# Side-chain changes in a minibinder against a class II aldolase/adducin domain protein

The target, a class II aldolase/adducin N-terminal domain-containing protein from Myxococcia: MNDGIIELLHDDEARLRAGALFGNPGDSLSLRIPGREELVLVTPEGPDPAAFPFKATGLEAADLHATIYRHRKDAGGILVGQTPWSAALASVGAKIPALFDEQARHIGSAGAPIPKGDHERLLRALGRGANVAIYGDCRICIGTTPNRVVFNAELFEKCAKAFVIACADGGRIRELPSWVRRVAGTRLRRDQNRAASSYAAGRIPEGMDGYG

The starting design, a 73-residue minibinder: MSDEELIRRLRDNLEILEKMPPSAPPERLREISREVVSDIRELDRNGKLDPEVQKLIAASLKEAFKQIRRRRR

Predicted complex (target, then binder):
């Protein structure tokens, strides 16, 4: 087993817990093992990190993560769980607009909340390159690197907070102009393509850990 | 208004939103929502939205949106 990947997983877990973004029952966090069709996964209530293949094993969390990794070759890490603002966002029920440049640049289009069990809609939304989806009451967050998982989770919680509060205010939502979203999406897709190549070559992508 | 008074008012208003009957006037809903948003923003400016306060606010808004969606007919 790659001790380096386990250390990165523990680092991500610690950072996510410190921000209250991981730790509830039913949460799960994983990283891709570069160059292999395997992931390492940790849950708050489960045993120490364990490796799982990208195929059905019968363990619900591992199977969901494996399905996403098979669908998204660029994914280096996956976080699934419920957080306060993402759960509130699920109750709003509306499509999530792109409010911030960083959101468009690193998360892409999150779409409308997806009912739990609708795997076809989930994979379709993720297949278009989104790094966040609302699935049931949980958010699913994808990062091209271990650090991007943490950064994207932090960013999305801020986006969810802003959107939920704006909805409660009844105010107008000012979405980014479509050309801004298109430019940001092109850059995001380029990062994702490079990440997929890096993981296929057995390496974690470099140069993707900025907030900019 | 003190941060303690803001938090108390916010908590009271969130409870009202959660329990608001379907027959309540739309103006009443808007008044309470406006005050809730104002108090959240003021606490946020003051650096007083710690994780526990945010957790309570988000949970209450989650329930309020669920009830609003159920009542829309």
């Amino acid at each position: 087993m790659n001790d380096g990947i386990i250390e990165l997983l523990h680092d991500d877990e610690a950072r996510l817990r410190a921000g209250a973004l991981f730790g509830n029952p039913g949460d799960s966090l994983s990283l891709r093992i570069p160059g292999r069709e395997e992931l390492v996964l940790v849950t708050p209530e489960g045993p120490d990190p364990a490796a799982f293949p990208f195929k059905a094993t019968g363990l619900e969390a591992a199977d969901l993560h494996a399905t996403i990794y098979r669908h998204r070759k660029d994914a280096g890490g996956i976080l699934v769980g419920q957080t306060p603002w993402s759960a509130a966002l699920a109750s709003v029920g509306a499509k999530i607009p792109a409010l911030f440049d960083e959101q468009a640049r690193h998360i892409g289009s999150a779409g409308a909340p997806i009912p739990k069990g609708d795997h076809e809609r989930l994979l379709r939304a993720l297949g278009r390159g989104a790094n966040v989806a609302i699935y049931g009451d949980c958010r699913i967050c994808i990062g091209t690197t271990p650090n991007r998982v943490v950064f994207n989770a932090e960013l999305f919680e801020k986006c969810a907070k802003a959107f939920v509060i704006a909805c409660a205010d009844g105010g107008r939502i000012r979405e980014l102009p479509s050309w801004v979203r298109r430019v940001a999406g092109t850059r995001l897709r380029r990062d994702q393509n490079r990440a997929a190549s890096s993981y296929a070559a057995g390496r974690i992508p470099e140069g993707m850990d900025g907030y900019g | 208004m003190s941060d303690e008074e803001l938090i108390r008012r916010l908590r009271d208003n969130l409870e009202i939103l959660e329990k608001m009957p379907p027959s309540a006037p739309p103006e009443r809903l808007r008044e309470i929502s406006r005050e809730v948003v104002s108090d959240i923003r003021e606490l946020d400016r003051n650096g007083k939205l710690d994780p526990e306060v945010q957790k309570l606010i988000a949970a209450s808004l989650k329930e309020a949106f669920k009830q609003i969606r159920r009542r829309r007919r």

The site was mostly helical and drew on two stretches of the target, Pro84 to Val92 and Lys161 to Asp169. Both offered nonpolar surface, and the second had a charge at either end. The binder's helix 2 faced the second stretch, while helix 3 ran along the first and reached across to the second.

All structures and binding outcomes described here are computational predictions, and none comes from an assay.

## L29I/V37A

The L29I/V37A variant was predicted to bind more tightly than the starting design. Binder position 29 made no steady target contact with either side chain. Val37 had rested against the target's Ile165, Ala168 and Asp169, and Ala37 kept the latter two. Meanwhile, the binder's Arg34 gained contact with Asp169 and its Arg41 with Ile165, although its Ile57 left the target's Trp85. A smaller residue may have let helix 2 settle closer, but neither mutation was tested alone. Both were carried forward.

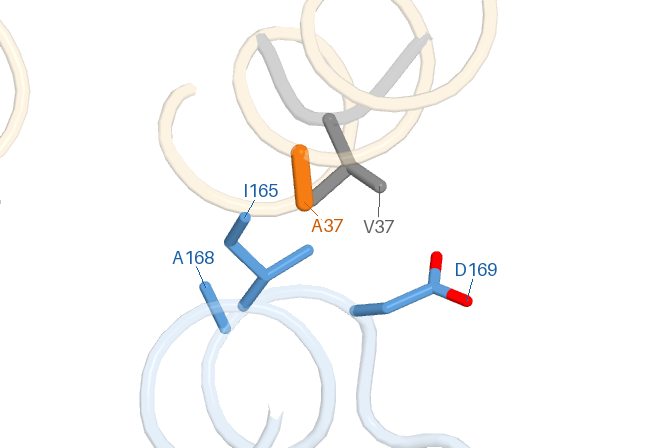
V37A beside the target's Ile165, Ala168 and Asp169, with the old side chain gray, the new one orange and target residues blue. Each close-up shows one of several predicted models, with close polar atoms joined by dashes; the text goes by what most predictions agree on, which may be fewer bonds.

## A37R

A37R was predicted to diminish binding sharply, and the variant could not be placed reliably on the target. The binder's Ala37 had sat against the target's Ala168 and Asp169. Arginine could in principle pair with that aspartate, but probably lacked room here.

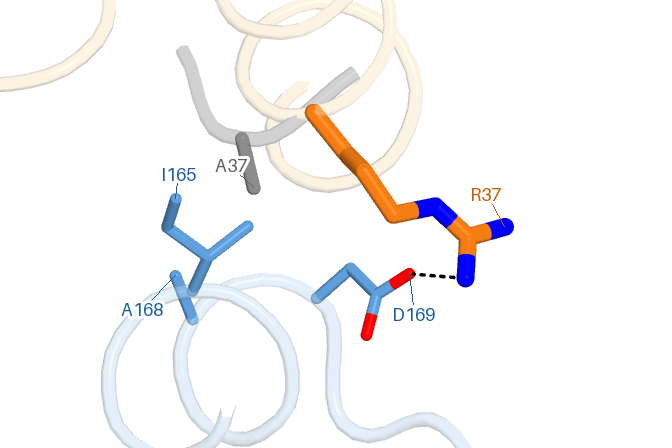
A37R with the target's Ile165, Ala168 and Asp169.

## Q54H

Q54H made a far poorer predicted binder. In the best design so far, Gln54 hydrogen-bonded to the target's Lys161, whereas histidine yielded no dependable complex. Its rigid ring may have been unable to present an acceptor to the lysine.

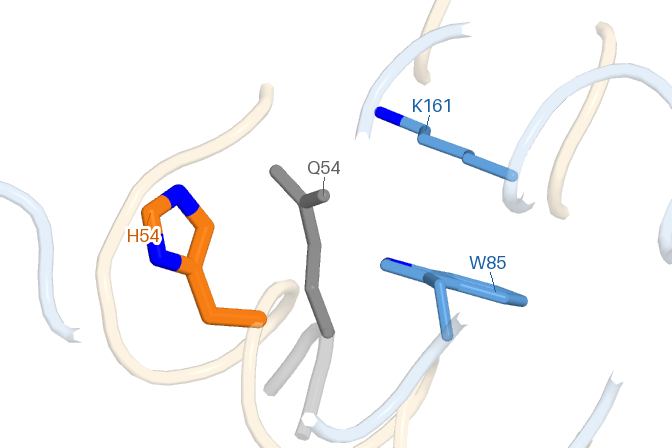
Q54H, overlaid on the earlier pose, with the target's Trp85 and Lys161.

## R41W

With R41W, the binder was predicted to bind more weakly. Arg41 had lain against the target's Ile165 and formed a salt bridge with Asp169. Trp41 held neither contact, suggesting that a broad ring could not follow the path of a slender, flexible chain.

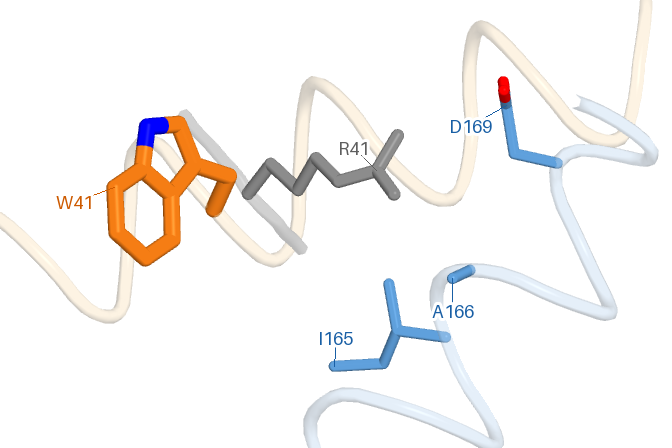
R41W near the target's Ile165, Ala166 and Asp169.

## R41M/K55E

R41M/K55E was computed to be strongly unfavorable. The binder's Met41 still touched the target's Ile165 but gave up the salt bridge to Asp169. On helix 3, Glu55 lost the contact that Lys55 had made with the target's Pro84. Either loss could have mattered.

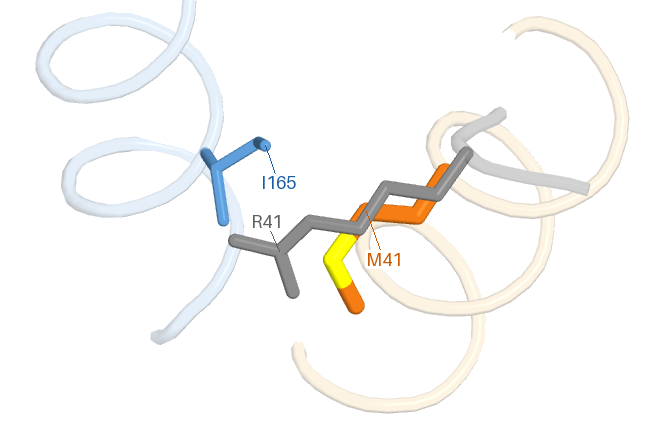
R41M with the target's Ile165, the old binder overlaid on the new pose.

## R34N/R69E

The R34N/R69E variant was predicted to bind much more weakly, and its position on the target became uncertain. The binder's Arg34 and Arg69 had hydrogen-bonded to the backbone of the target's Asp169 and Ser91, respectively. Asparagine has less reach, and glutamate cannot donate to a backbone carbonyl, so both bonds were plausibly at risk.

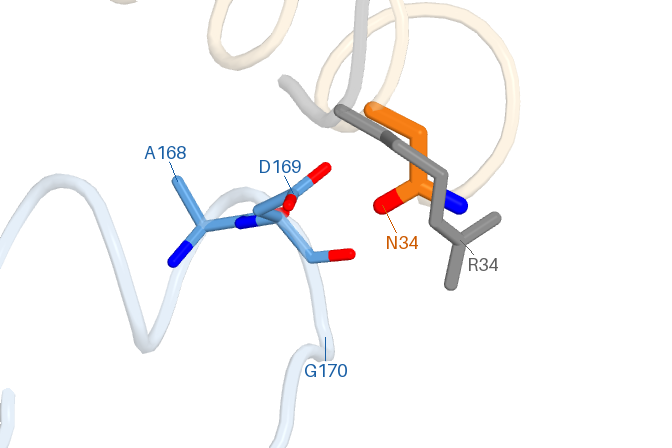
R34N, overlaid on the earlier pose, with the target's Ala168, Asp169 and Gly170.

## A58I/F65M

Predicted binding fell steeply with A58I/F65M, which produced no trustworthy complex. The binder's Ala58 had nestled against the target's Pro84 and Trp85, while Phe65 covered Ser91, Val92, Cys167 and Ala168. This variant added bulk at one nonpolar contact and removed a ring from another, and could not separate the two effects.

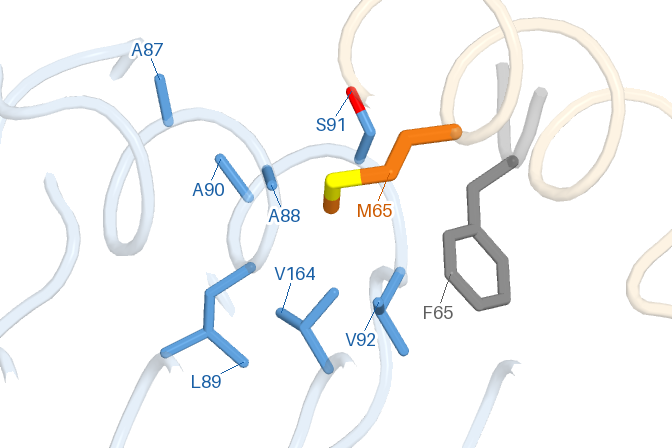
F65M, overlaid on the earlier pose, with target residues including Ser91, Val92 and Val164.

## L61Q/K66F

L61Q/K66F gave a much poorer predicted binder with no well-defined placement. The binder's Leu61 had packed against the target's Val164 and Ala168, whereas Lys66 only grazed Ser91. Burying a polar amide on that nonpolar patch seemed the likelier problem, although Phe66 could also have contributed.

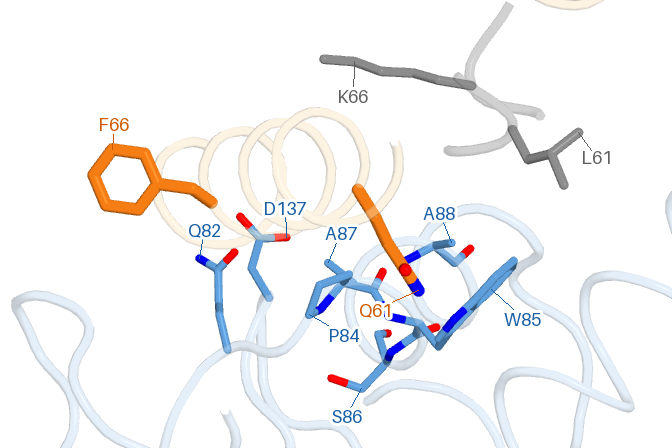
L61Q/K66F, overlaid on the earlier pose, with target residues including Trp85, Ala87 and Ala88.

## F65Q

F65Q was computed to be highly unfavorable. Of the target residues beneath Phe65, glutamine kept only Val92. The binder shifted, gaining contacts around the target's Pro84, Trp85 and Ala88 but losing the hydrogen bond to Lys161 and some packing against Asp169. The ring had apparently helped hold the binder across both stretches of the site.

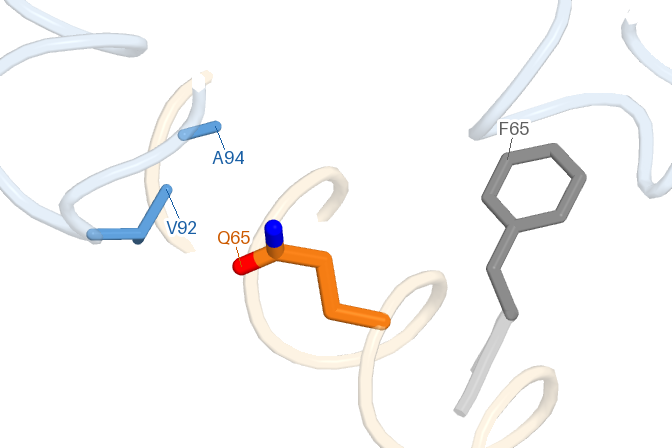
F65Q with the target's Val92 and Ala94, the old binder overlaid on the new pose.

## S38R

S38R was predicted to boost binding. The binder's Ser38 had made no steady target contact, but Arg38 reached the target's Asp169 and formed a salt bridge without displacing other contacts. Unlike neighboring position 37, this spot apparently had room for a long cation. The mutation joined the best design so far.

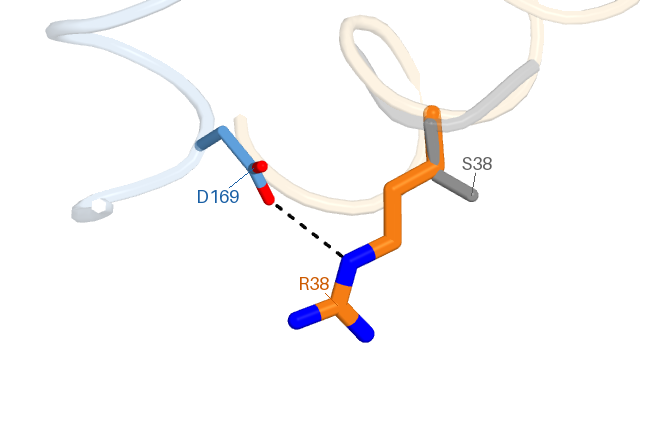
S38R with the target's Asp169.

## L61F

The L61F variant was predicted to bind far more weakly, and no reliable complex emerged. Phenylalanine preserved the nonpolar character of the binder's Leu61, so size or shape probably made it unsuitable against the target's Val164 and Ala168.

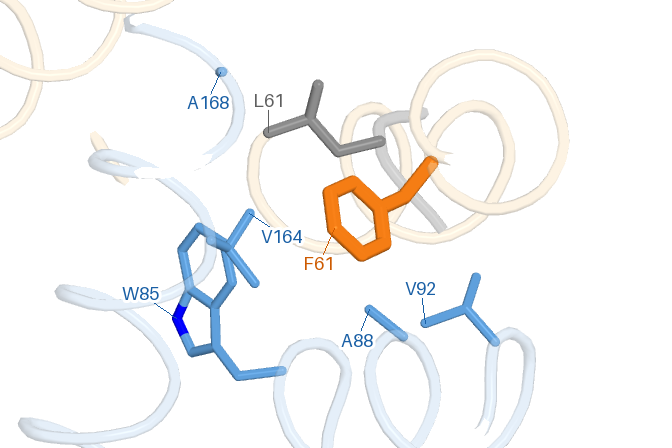
L61F among the target's Trp85, Ala88, Val92, Val164 and Ala168.

## F65M

On its own, F65M gave a poorer predicted binder. Met65 retained the target's Ser91, Cys167 and Ala168 and exchanged Val92 for Val164. A flexible nonpolar chain seemed to fill this patch better than glutamine had, but less well than the flat ring.

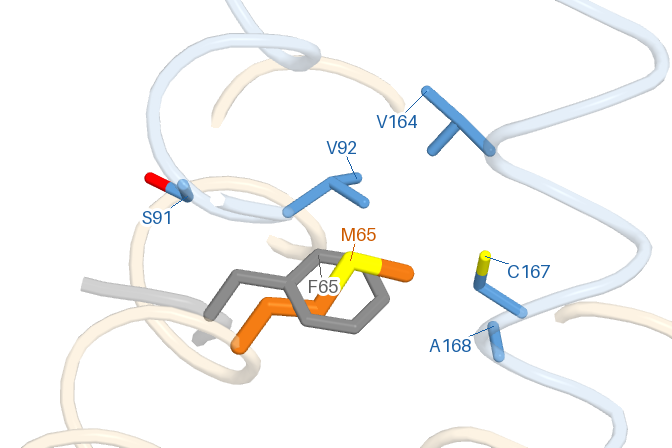
F65M with the target's Ser91, Val92, Val164, Cys167 and Ala168.

## A58L

A58L was predicted to diminish binding greatly, leaving the binder's placement unresolved. The space against the target's Pro84 and Trp85 probably accommodated little more than alanine's methyl group. Crowding there would also fit the earlier A58I/F65M result.

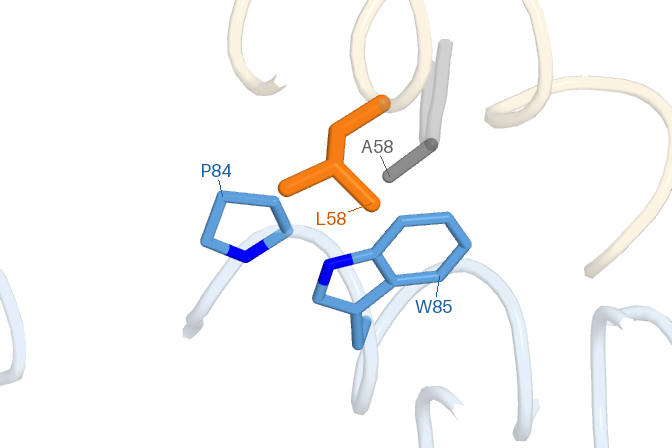
A58L, overlaid on the earlier pose, with the target's Pro84 and Trp85.

## Q54D

Q54D was computed to be favorable. In the best design so far, Gln54 hydrogen-bonded to the target's Trp85 and Lys161. Asp54 kept the bond to Trp85, packed against it and formed a salt bridge with Lys161. A compact carboxylate apparently suited both donors better than an amide or histidine's ring. Although the binder's Leu61 lost contact with the target's Ala168, the mutation was kept.

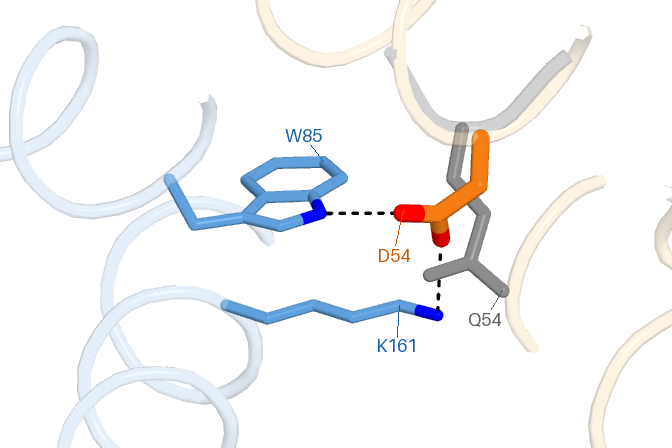
Q54D with the target's Trp85 and Lys161.

## I40A/R41M

I40A/R41M made a better predicted binder, and both mutations were carried forward. The binder's Ile40 had packed against the target's Ile165, which Ala40 merely brushed. Met41 lay against Ile165 and Asp169 without the old salt bridge, and the binder's Leu61 regained the target's Ala168.

The contacts did not fully explain the gain. R41M had earlier accompanied a large predicted loss, but now Lys55 was intact and Arg38 supplied a charge partner for Asp169. That may have freed position 41 for packing, though neither mutation could be credited alone.

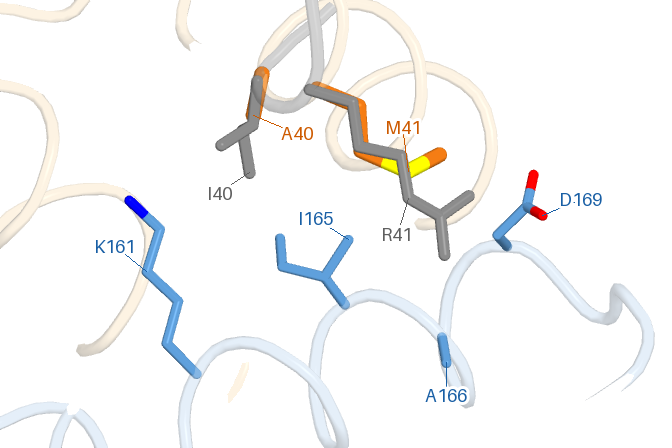
I40A/R41M with the target's Lys161, Ile165, Ala166 and Asp169.

## D44Q

D44Q left predicted binding essentially unchanged and was not kept. The salt bridge from the binder's Asp44 to the target's Lys161 became a hydrogen bond. With Asp54 also pairing with that lysine, a neutral partner may have sufficed.

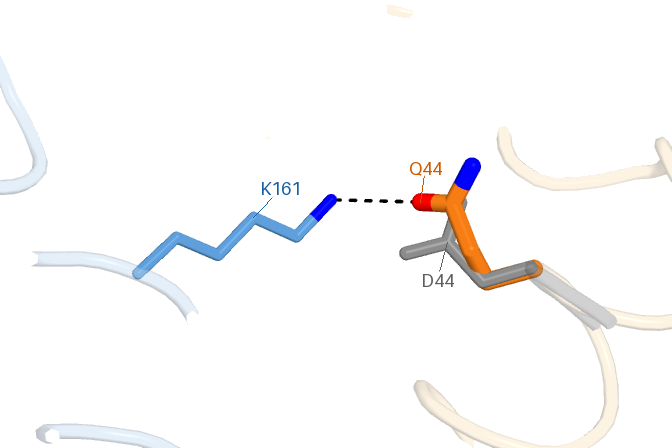
D44Q with the target's Lys161.

## The final design

The best design overall carried L29I/V37A/S38R/I40A/R41M/Q54D. It was predicted to bind far more tightly than the starting design, with a confidently modelled interface.

Its sequence: MSDEELIRRLRDNLEILEKMPPSAPPERIREISREVARDAMELDRNGKLDPEVDKLIAASLKEAFKQIRRRRR

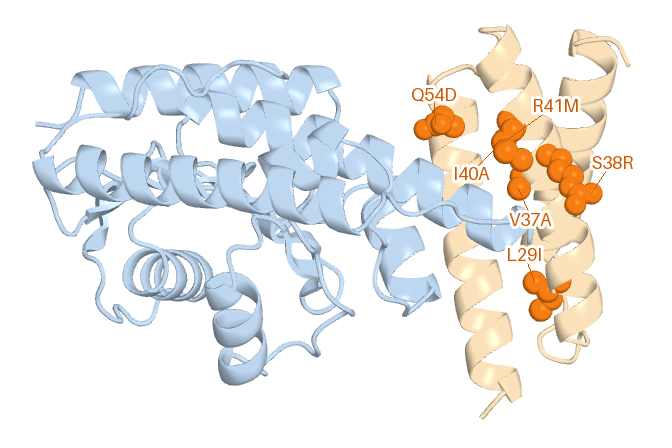
The whole final complex, with the target pale blue, the binder pale orange and side chains that differ from the start as orange spheres.

## What this target wants from a binder

The predictions favored a closely fitted nonpolar core on the binder's helix 3: alanine at 58 against the target's Pro84 and Trp85, leucine at 61 against Trp85, Val164 and Ala168, and phenylalanine at 65 across Ser91, Val92, Cys167 and Ala168. On helix 2, they favored a small residue at 37 and a flexible chain at 41 over the target's Ile165, with methionine doing well alongside the binder's Ala40 and Arg38.

Around that core, they favored complementary charges: arginine at binder position 38 for the target's Asp169, and aspartate at 54 for Lys161 and Trp85. Position 44 accepted either aspartate or glutamine. The binder's Arg34, Lys55 and Arg69 also made contacts worth preserving, though none was tested alone.

The predictions argued against added bulk at 37, 58 and 61, tryptophan at 41, histidine at 54, and trading the ring at 65 for methionine or, especially, glutamine.